A phenylalanine on one of the target's helices, met by three hydrophobic side chains of the starting binder, is the most distinctive residue of the site examined here. The target is a CARD domain-containing protein from Thermotalea metallivorans, possibly a single domain of it, and the binder is a helical miniprotein of 91 residues. Every structure and binding outcome described here is computed, not measured.

Target sequence: MCKEGSEILRDVQEDLTDLVKQFIKFADVLLHEGRITREQYENLTRTKIEFLNRSNDKTAQEKLLEIMTK

Starting binder sequence: QKFELFEEAEEAFERLENSEEEQIERLKEMIQTLFEELIMMMRELMPGPPDDPEEQELIREFMLEFLERLIRIVRELLEEEEEEEEEEEEQ

Here is the predicted structure of the unmutated complex.
Amino acid sequence: MCKEGSEILRDVQEDLTDLVKQFIKFADVLLHEGRITREQYENLTRTKIEFLNRSNDKTAQEKLLEIMTK
Amino acid sequence: QKFELFEEAEEAFERLENSEEEQIERLKEMIQTLFEELIMMMRELMPGPPDDPEEQELIREFMLEFLERLIRIVRELLEEEEEEEEEEEEQ
Repeated sequence: MCKEGSEILRDVQEDLTDLVKQFIKFADVLLHEGRITREQYENLTRTKIEFLNRSNDKTAQEKLLEIMTK
Repeated sequence: QKFELFEEAEEAFERLENSEEEQIERLKEMIQTLFEELIMMMRELMPGPPDDPEEQELIREFMLEFLERLIRIVRELLEEEEEEEEEEEEQ
């Protein structure tokens, strides 16, 4: 079964998105346990949150599917 | 309420249509960032004997599993680049 390049890229983006979410959850735990400061937490998570937001902004196809399934 | 919104919209649409290479670049940048930050966290959180050995073991297990998943993502991305090269050679 051959995979198309766009399916591989979509799988990579989904896997990386999940990994970024896990990174943020890990940073939450470290902050709660006092292992990192709030400043360190914000520095570690800012780019990851921006990455997640850009992924949502770039998923216009999901918004289009929502409109079409009325 | 700017009149220049039409020019900005046209530029955004053109970038959206050509965004696959930019998506790959964004993925590579985040992967590198995660790898560098994971290494830095291991150096800052793992030096010397831990205050709480159970917590230290959990942190180590998370970091190793995270690294394994990150490496798997890298291999998937390299596989996609190999398939693009094969398609160009066949055409």

The phenylalanine is F23, and it shares a largely nonpolar surface with L16, L19, F26 and L44, bordered by charged residues such as D15, E33, R35 and K48. The binder meets this surface with its second and third helices. Each variant is built on, and compared with, the best design so far, called the parent sequence.

The first variant combines M30W in helix 2 with R69Y in helix 3, and is predicted to destabilize the complex severely. In the parent sequence, M30 nestles among target L16, V20, K48 and F51, while R69 lies against target L19 and hydrogen-bonds to Q22. The variant cannot be placed reliably on the target, so its contacts are unknown. A rigid indole may not fit where flexible methionine does, but either substitution could be responsible, and both are discarded.

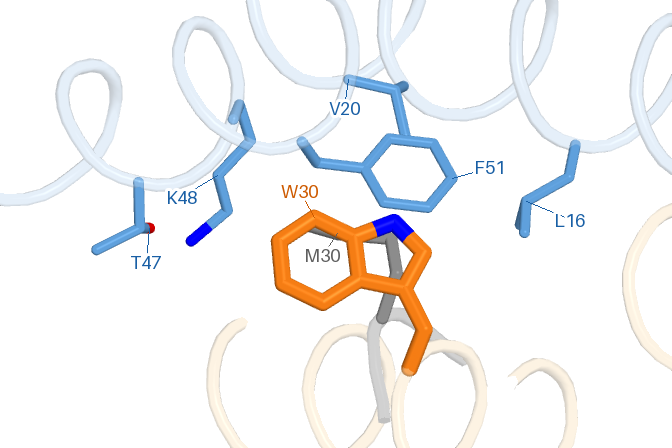
Binder substitution M30W beside target L16, V20, T47, K48 and F51, with the old side chain in gray, the new one in orange and target residues in blue. Here and below, any dashes link polar atoms that lie close in one sampled model; the text counts only contacts that most of the models share.

For M40W, in helix 2, the predicted effect is positive. The methionine has no consistent contact with the target, whereas the tryptophan rests against target Q40 and L44. Its broad ring probably covers surface that the slimmer side chain leaves exposed. W40 enters the parent sequence.

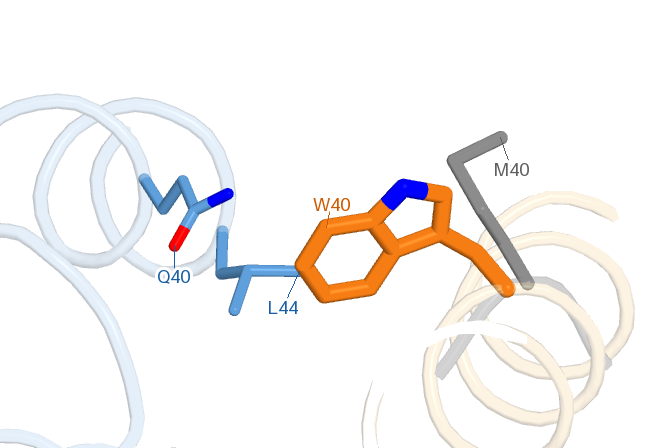
Binder substitution M40W with target Q40 and L44.

Three helix 3 substitutions, E55R, E65R and F66L, are together predicted to stabilize the complex. Binder E55 forms a salt bridge with target R35 while lying near the like-charged E33; arginine reverses this, pairing with E33 and lying near R35. Position 65 stays out of steady contact, and L66 touches target L19 and F23 as the phenylalanine did. Elsewhere, binder L38, M41 and I59 gain contacts with target F23, L30 and R35, respectively. The helices may settle more closely on the site, though no one substitution can be credited. All three are carried forward.

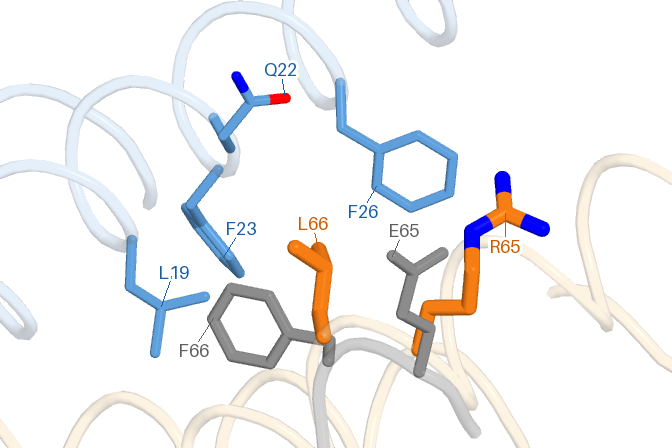
Binder substitutions F66L and E65R with target L19, Q22, F23 and F26.

With E20I, in helix 2, predicted stability is essentially unchanged. The glutamate leans on target L9, and the isoleucine only grazes it. A nonpolar side chain might seem the better partner for leucine, but it evidently buries little here. The parent sequence keeps E20.

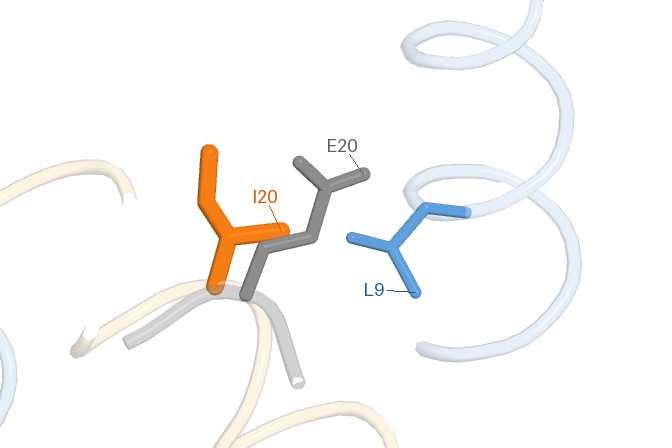
Binder substitution E20I with target L9.

Pairing E37D in helix 2 with E80A in helix 3 has a positive predicted effect. The shorter D37 preserves the salt bridge to target K48 and the contacts with F23 and L44, and A80 touches target I8 as the glutamate did. Binder E20 loses target L9, and M41 loses target L30 and L44. These contacts do not account for the gain, although alanine generally favors helices and removes a charge from beside a nonpolar residue. Both substitutions join the parent sequence.

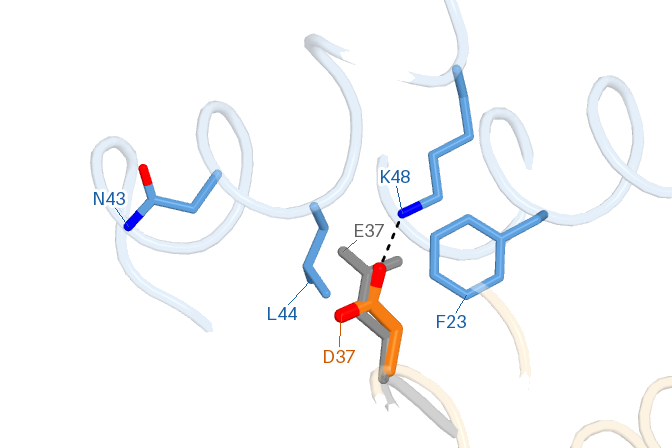
Binder substitution E37D with target F23, N43, L44 and K48.

F6W in helix 1 and M30Y in helix 2 are jointly predicted to destabilize the complex. Position 6 has no steady target contact in either form. M30, however, reaches target L16, V20, T47, K48 and F51, of which the tyrosine retains only F51. Binder L27 and L34 also lose their contacts with target F51 and F23, respectively. As with the earlier tryptophan, a stiff ring at position 30 may fit poorly, although neither is tested alone. The pair is set aside.

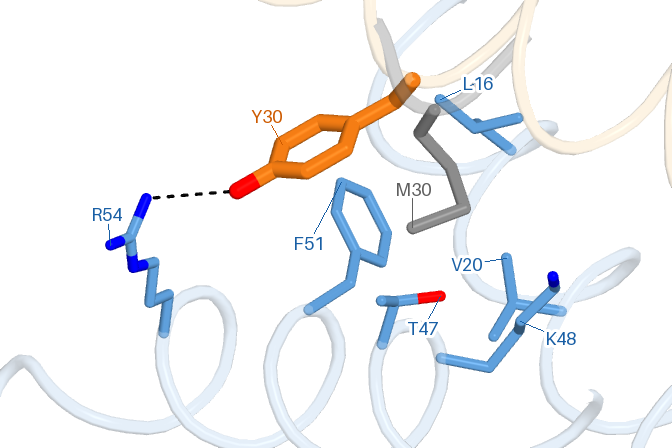
Binder substitution M30Y with target L16, V20, T47, K48, F51 and R54.

The helix 3 substitution F62E is predicted to be neutral. Glutamate lies against target F26 just as phenylalanine does, presumably through its methylene groups, while binder L34 and M41 pick up target L19 and L44. An aromatic pairing therefore seems unnecessary at this position. F62 remains in the parent sequence.

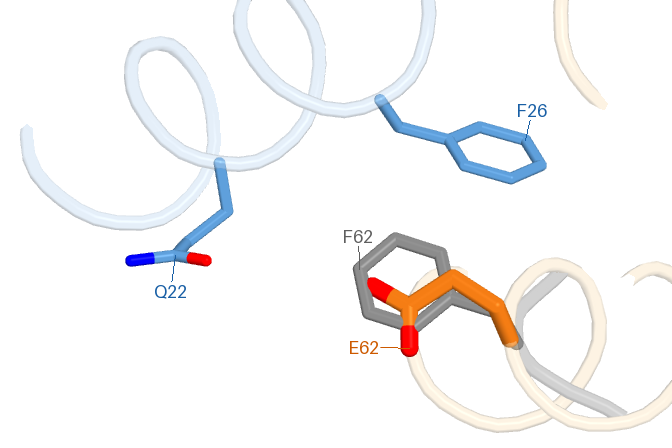
Binder substitution F62E with target Q22 and F26.

Q23F, in the binder's second helix, makes no appreciable difference to predicted stability. The glutamine's hydrogen bond to target Q13 gives way to a ring resting on the same residue, and binder A80 gains target L9. One modest interaction appears to replace another, and the substitution is not adopted.

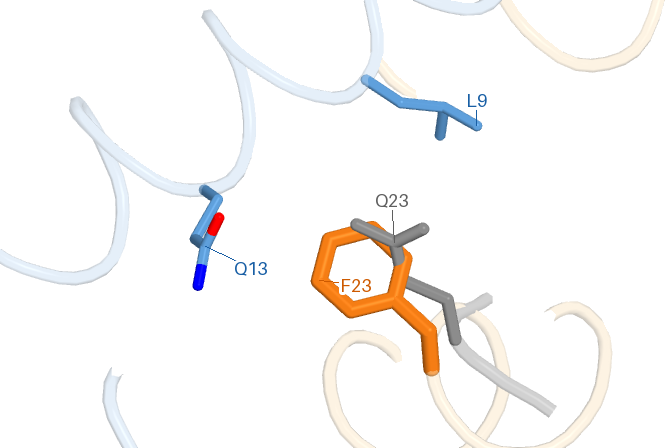
Binder substitution Q23F with target L9 and Q13.

When T33S in helix 2 accompanies I73Y in helix 3, the predicted effect is negligible. Binder T33 only brushes target T47 and K48, whereas serine hydrogen-bonds to K48. Y73 keeps the isoleucine's contacts with target D15, L16 and L19 and adds V12. Binder E76 is no longer close to the like-charged D15, while M30 loses target T47. The contacts do not reveal why these mostly attractive changes bring no benefit, and the parent sequence stands.

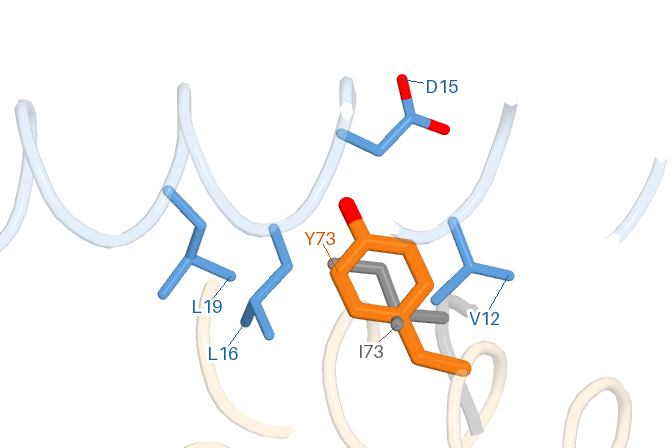
Binder substitution I73Y with target V12, D15, L16 and L19.

A variant carrying I73E, L77F and A80W, all in helix 3, has a strongly negative predicted effect. E73 gives up target L16 and L19 and sets a negative charge beside D15. F77 rests on target L9, which the leucine scarcely reaches, and W80 keeps target I8 while adding contact with G5 and a hydrogen bond to its backbone. Since position 73 accepts tyrosine, charge repulsion and lost nonpolar cover there are plausible causes, though the two new rings may contribute. None of the three is kept.

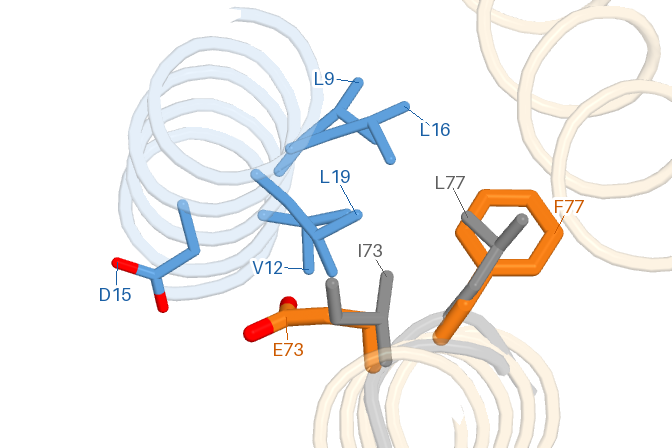
Binder substitutions I73E and L77F with target L9, V12, D15, L16 and L19.

Q23D in helix 2 and F62Y in helix 3 leave the complex about as stable as before in the prediction. The short aspartate loses the hydrogen bond to target Q13, and tyrosine maintains the contact with target F26. Binder R26 gains a hydrogen bond to the backbone of target F51. The bond to Q13 again appears dispensable, and the parent sequence is unaltered.

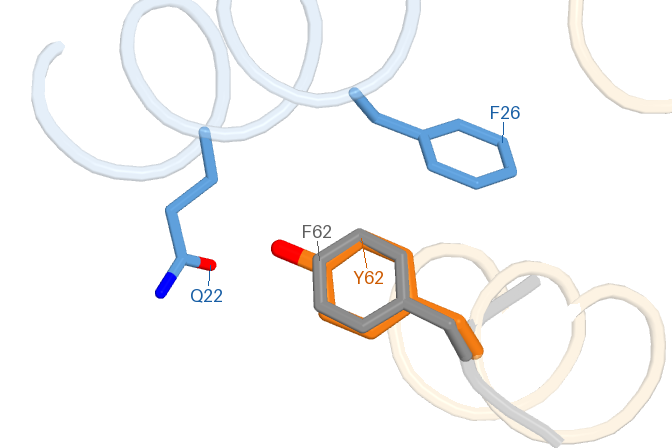
Binder substitution F62Y with target Q22 and F26.

The predicted effect of D37F in helix 2 with R69Q in helix 3 is negative. Q69 reproduces the arginine's contact with target L19 and its hydrogen bond to Q22. F37 adds target F26 and A27 to the existing F23 and L44, but cannot form the salt bridge with K48. Binder M41 also loses target F23, and L66 loses L19. The missing charge pair and crowding by the ring are likely explanations, though position 69 cannot be excluded. Both substitutions are dropped.

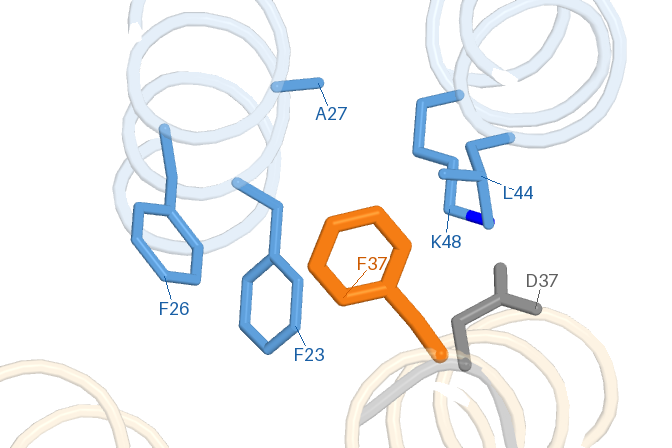
Binder substitution D37F with target F23, F26, A27, L44 and K48.

Combining F13Y in helix 1 with F62K in helix 3 is predicted neither to stabilize nor to destabilize the complex. Binder position 13 has no steady target contact before or after. K62 stays against target F26 and hydrogen-bonds to Q22, while binder R69 loses its own bond to Q22, so one donor seems simply to replace another. Neither substitution is carried forward.

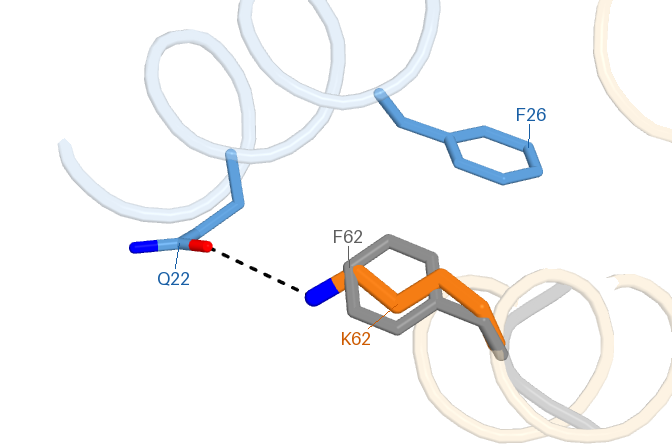
Binder substitution F62K with target Q22 and F26.

The helix 3 substitutions R55M, L66A and L77K are predicted to destabilize the complex. M55 touches target E33 and R35 but forfeits the salt bridge to E33. A66 loses target F23 and retains only a slight touch on L19, and K77 loses the leucine's faint contacts with target L9 and V12. Binder I59, M63 and I73 each shed a contact too, although F62 and R69 gain some. Thinner central packing and the lost charge pair could both matter, and the variant is not retained.

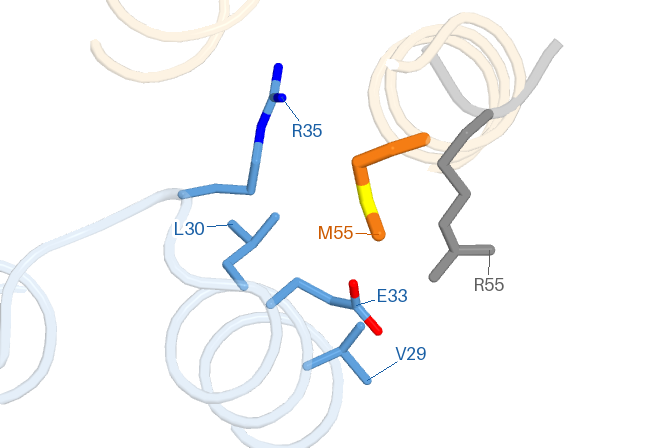
Binder substitution R55M with target V29, L30, E33 and R35.

For Q23E, in helix 2, no real change in stability is predicted. Glutamate preserves the hydrogen bond to target Q13, and binder R26 gains hydrogen bonds to target S55 and the backbone of F51. These peripheral bonds may do little more than replace bonds to water. The parent sequence keeps Q23.

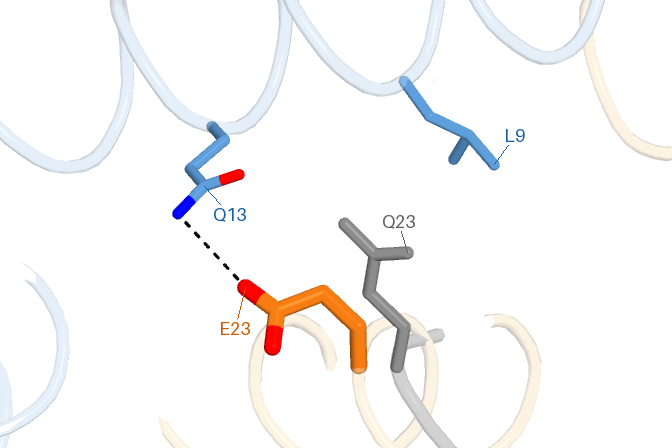
Binder substitution Q23E with target L9 and Q13.

Introducing I59L, L66W and E79W into helix 3 gives a negative predicted effect. Of the isoleucine's partners, target F26, L30 and R35, L59 holds only F26. W66 keeps target L19 and F23 and hydrogen-bonds to the L19 backbone, but binder L38 loses target F23. W79 lacks even the glutamate's light touch on target I8. Altered branching at position 59 or excess bulk at 66 may disturb the fit, and the substitutions are discarded.

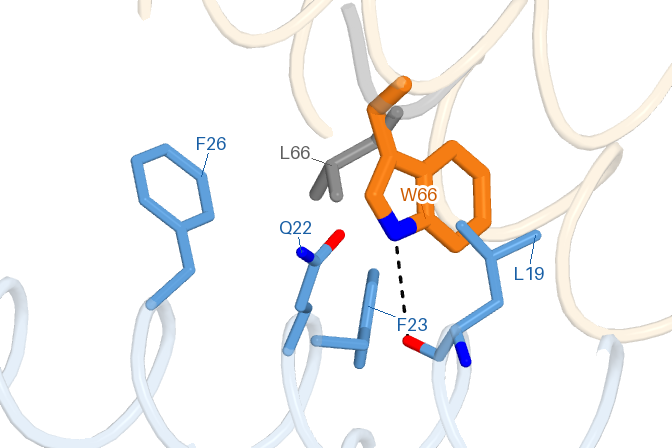
Binder substitution L66W with target L19, Q22, F23 and F26.

The best design overall carries E37D, M40W, E55R, E65R, F66L and E80A. It is predicted to form a far more stable complex than the starting binder, with a confidently modelled interface.

Final binder sequence: QKFELFEEAEEAFERLENSEEEQIERLKEMIQTLFEDLIWMMRELMPGPPDDPERQELIREFMLRLLERLIRIVRELLEAEEEEEEEEEEQ

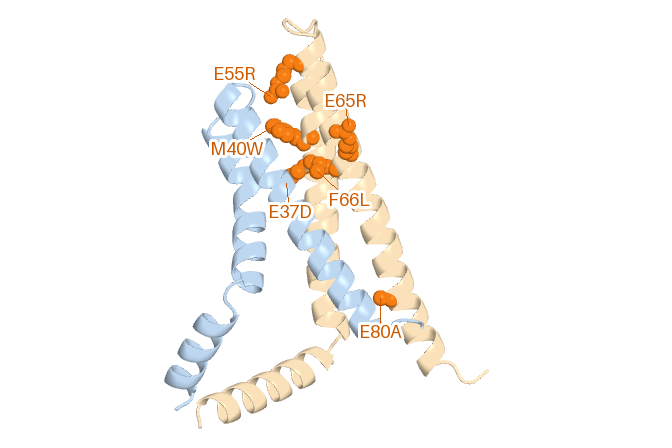
The whole final complex, with the target in pale blue, the binder in pale orange and the side chains that differ from the start as orange spheres.

For this target, the predictions favor a continuous, mostly aliphatic surface on binder helices 2 and 3. Binder L34, L38, M41 and L66 surround target F23, I59 and M63 cover target F26, and L27, I31, L70 and I73 cover L16 and L19. Flexible methionine suits position 30, a medium-sized hydrophobic residue suits 66, and position 73 accepts isoleucine or tyrosine. The clearest individual gain comes from tryptophan at position 40, against target Q40 and L44. The best design also offers an acid at 37 to target K48 and arginine at 55 to target E33, whereas binder positions 20, 23 and 62 tolerate varied chemistry.

The predictions disfavor variants with aromatic rings at binder positions 30 or 37, an acid at 73 beside target D15, alanine or tryptophan at 66, or diminished contact at 59. Each of these warnings comes from substitutions made in combination, and is less certain than a single-substitution result.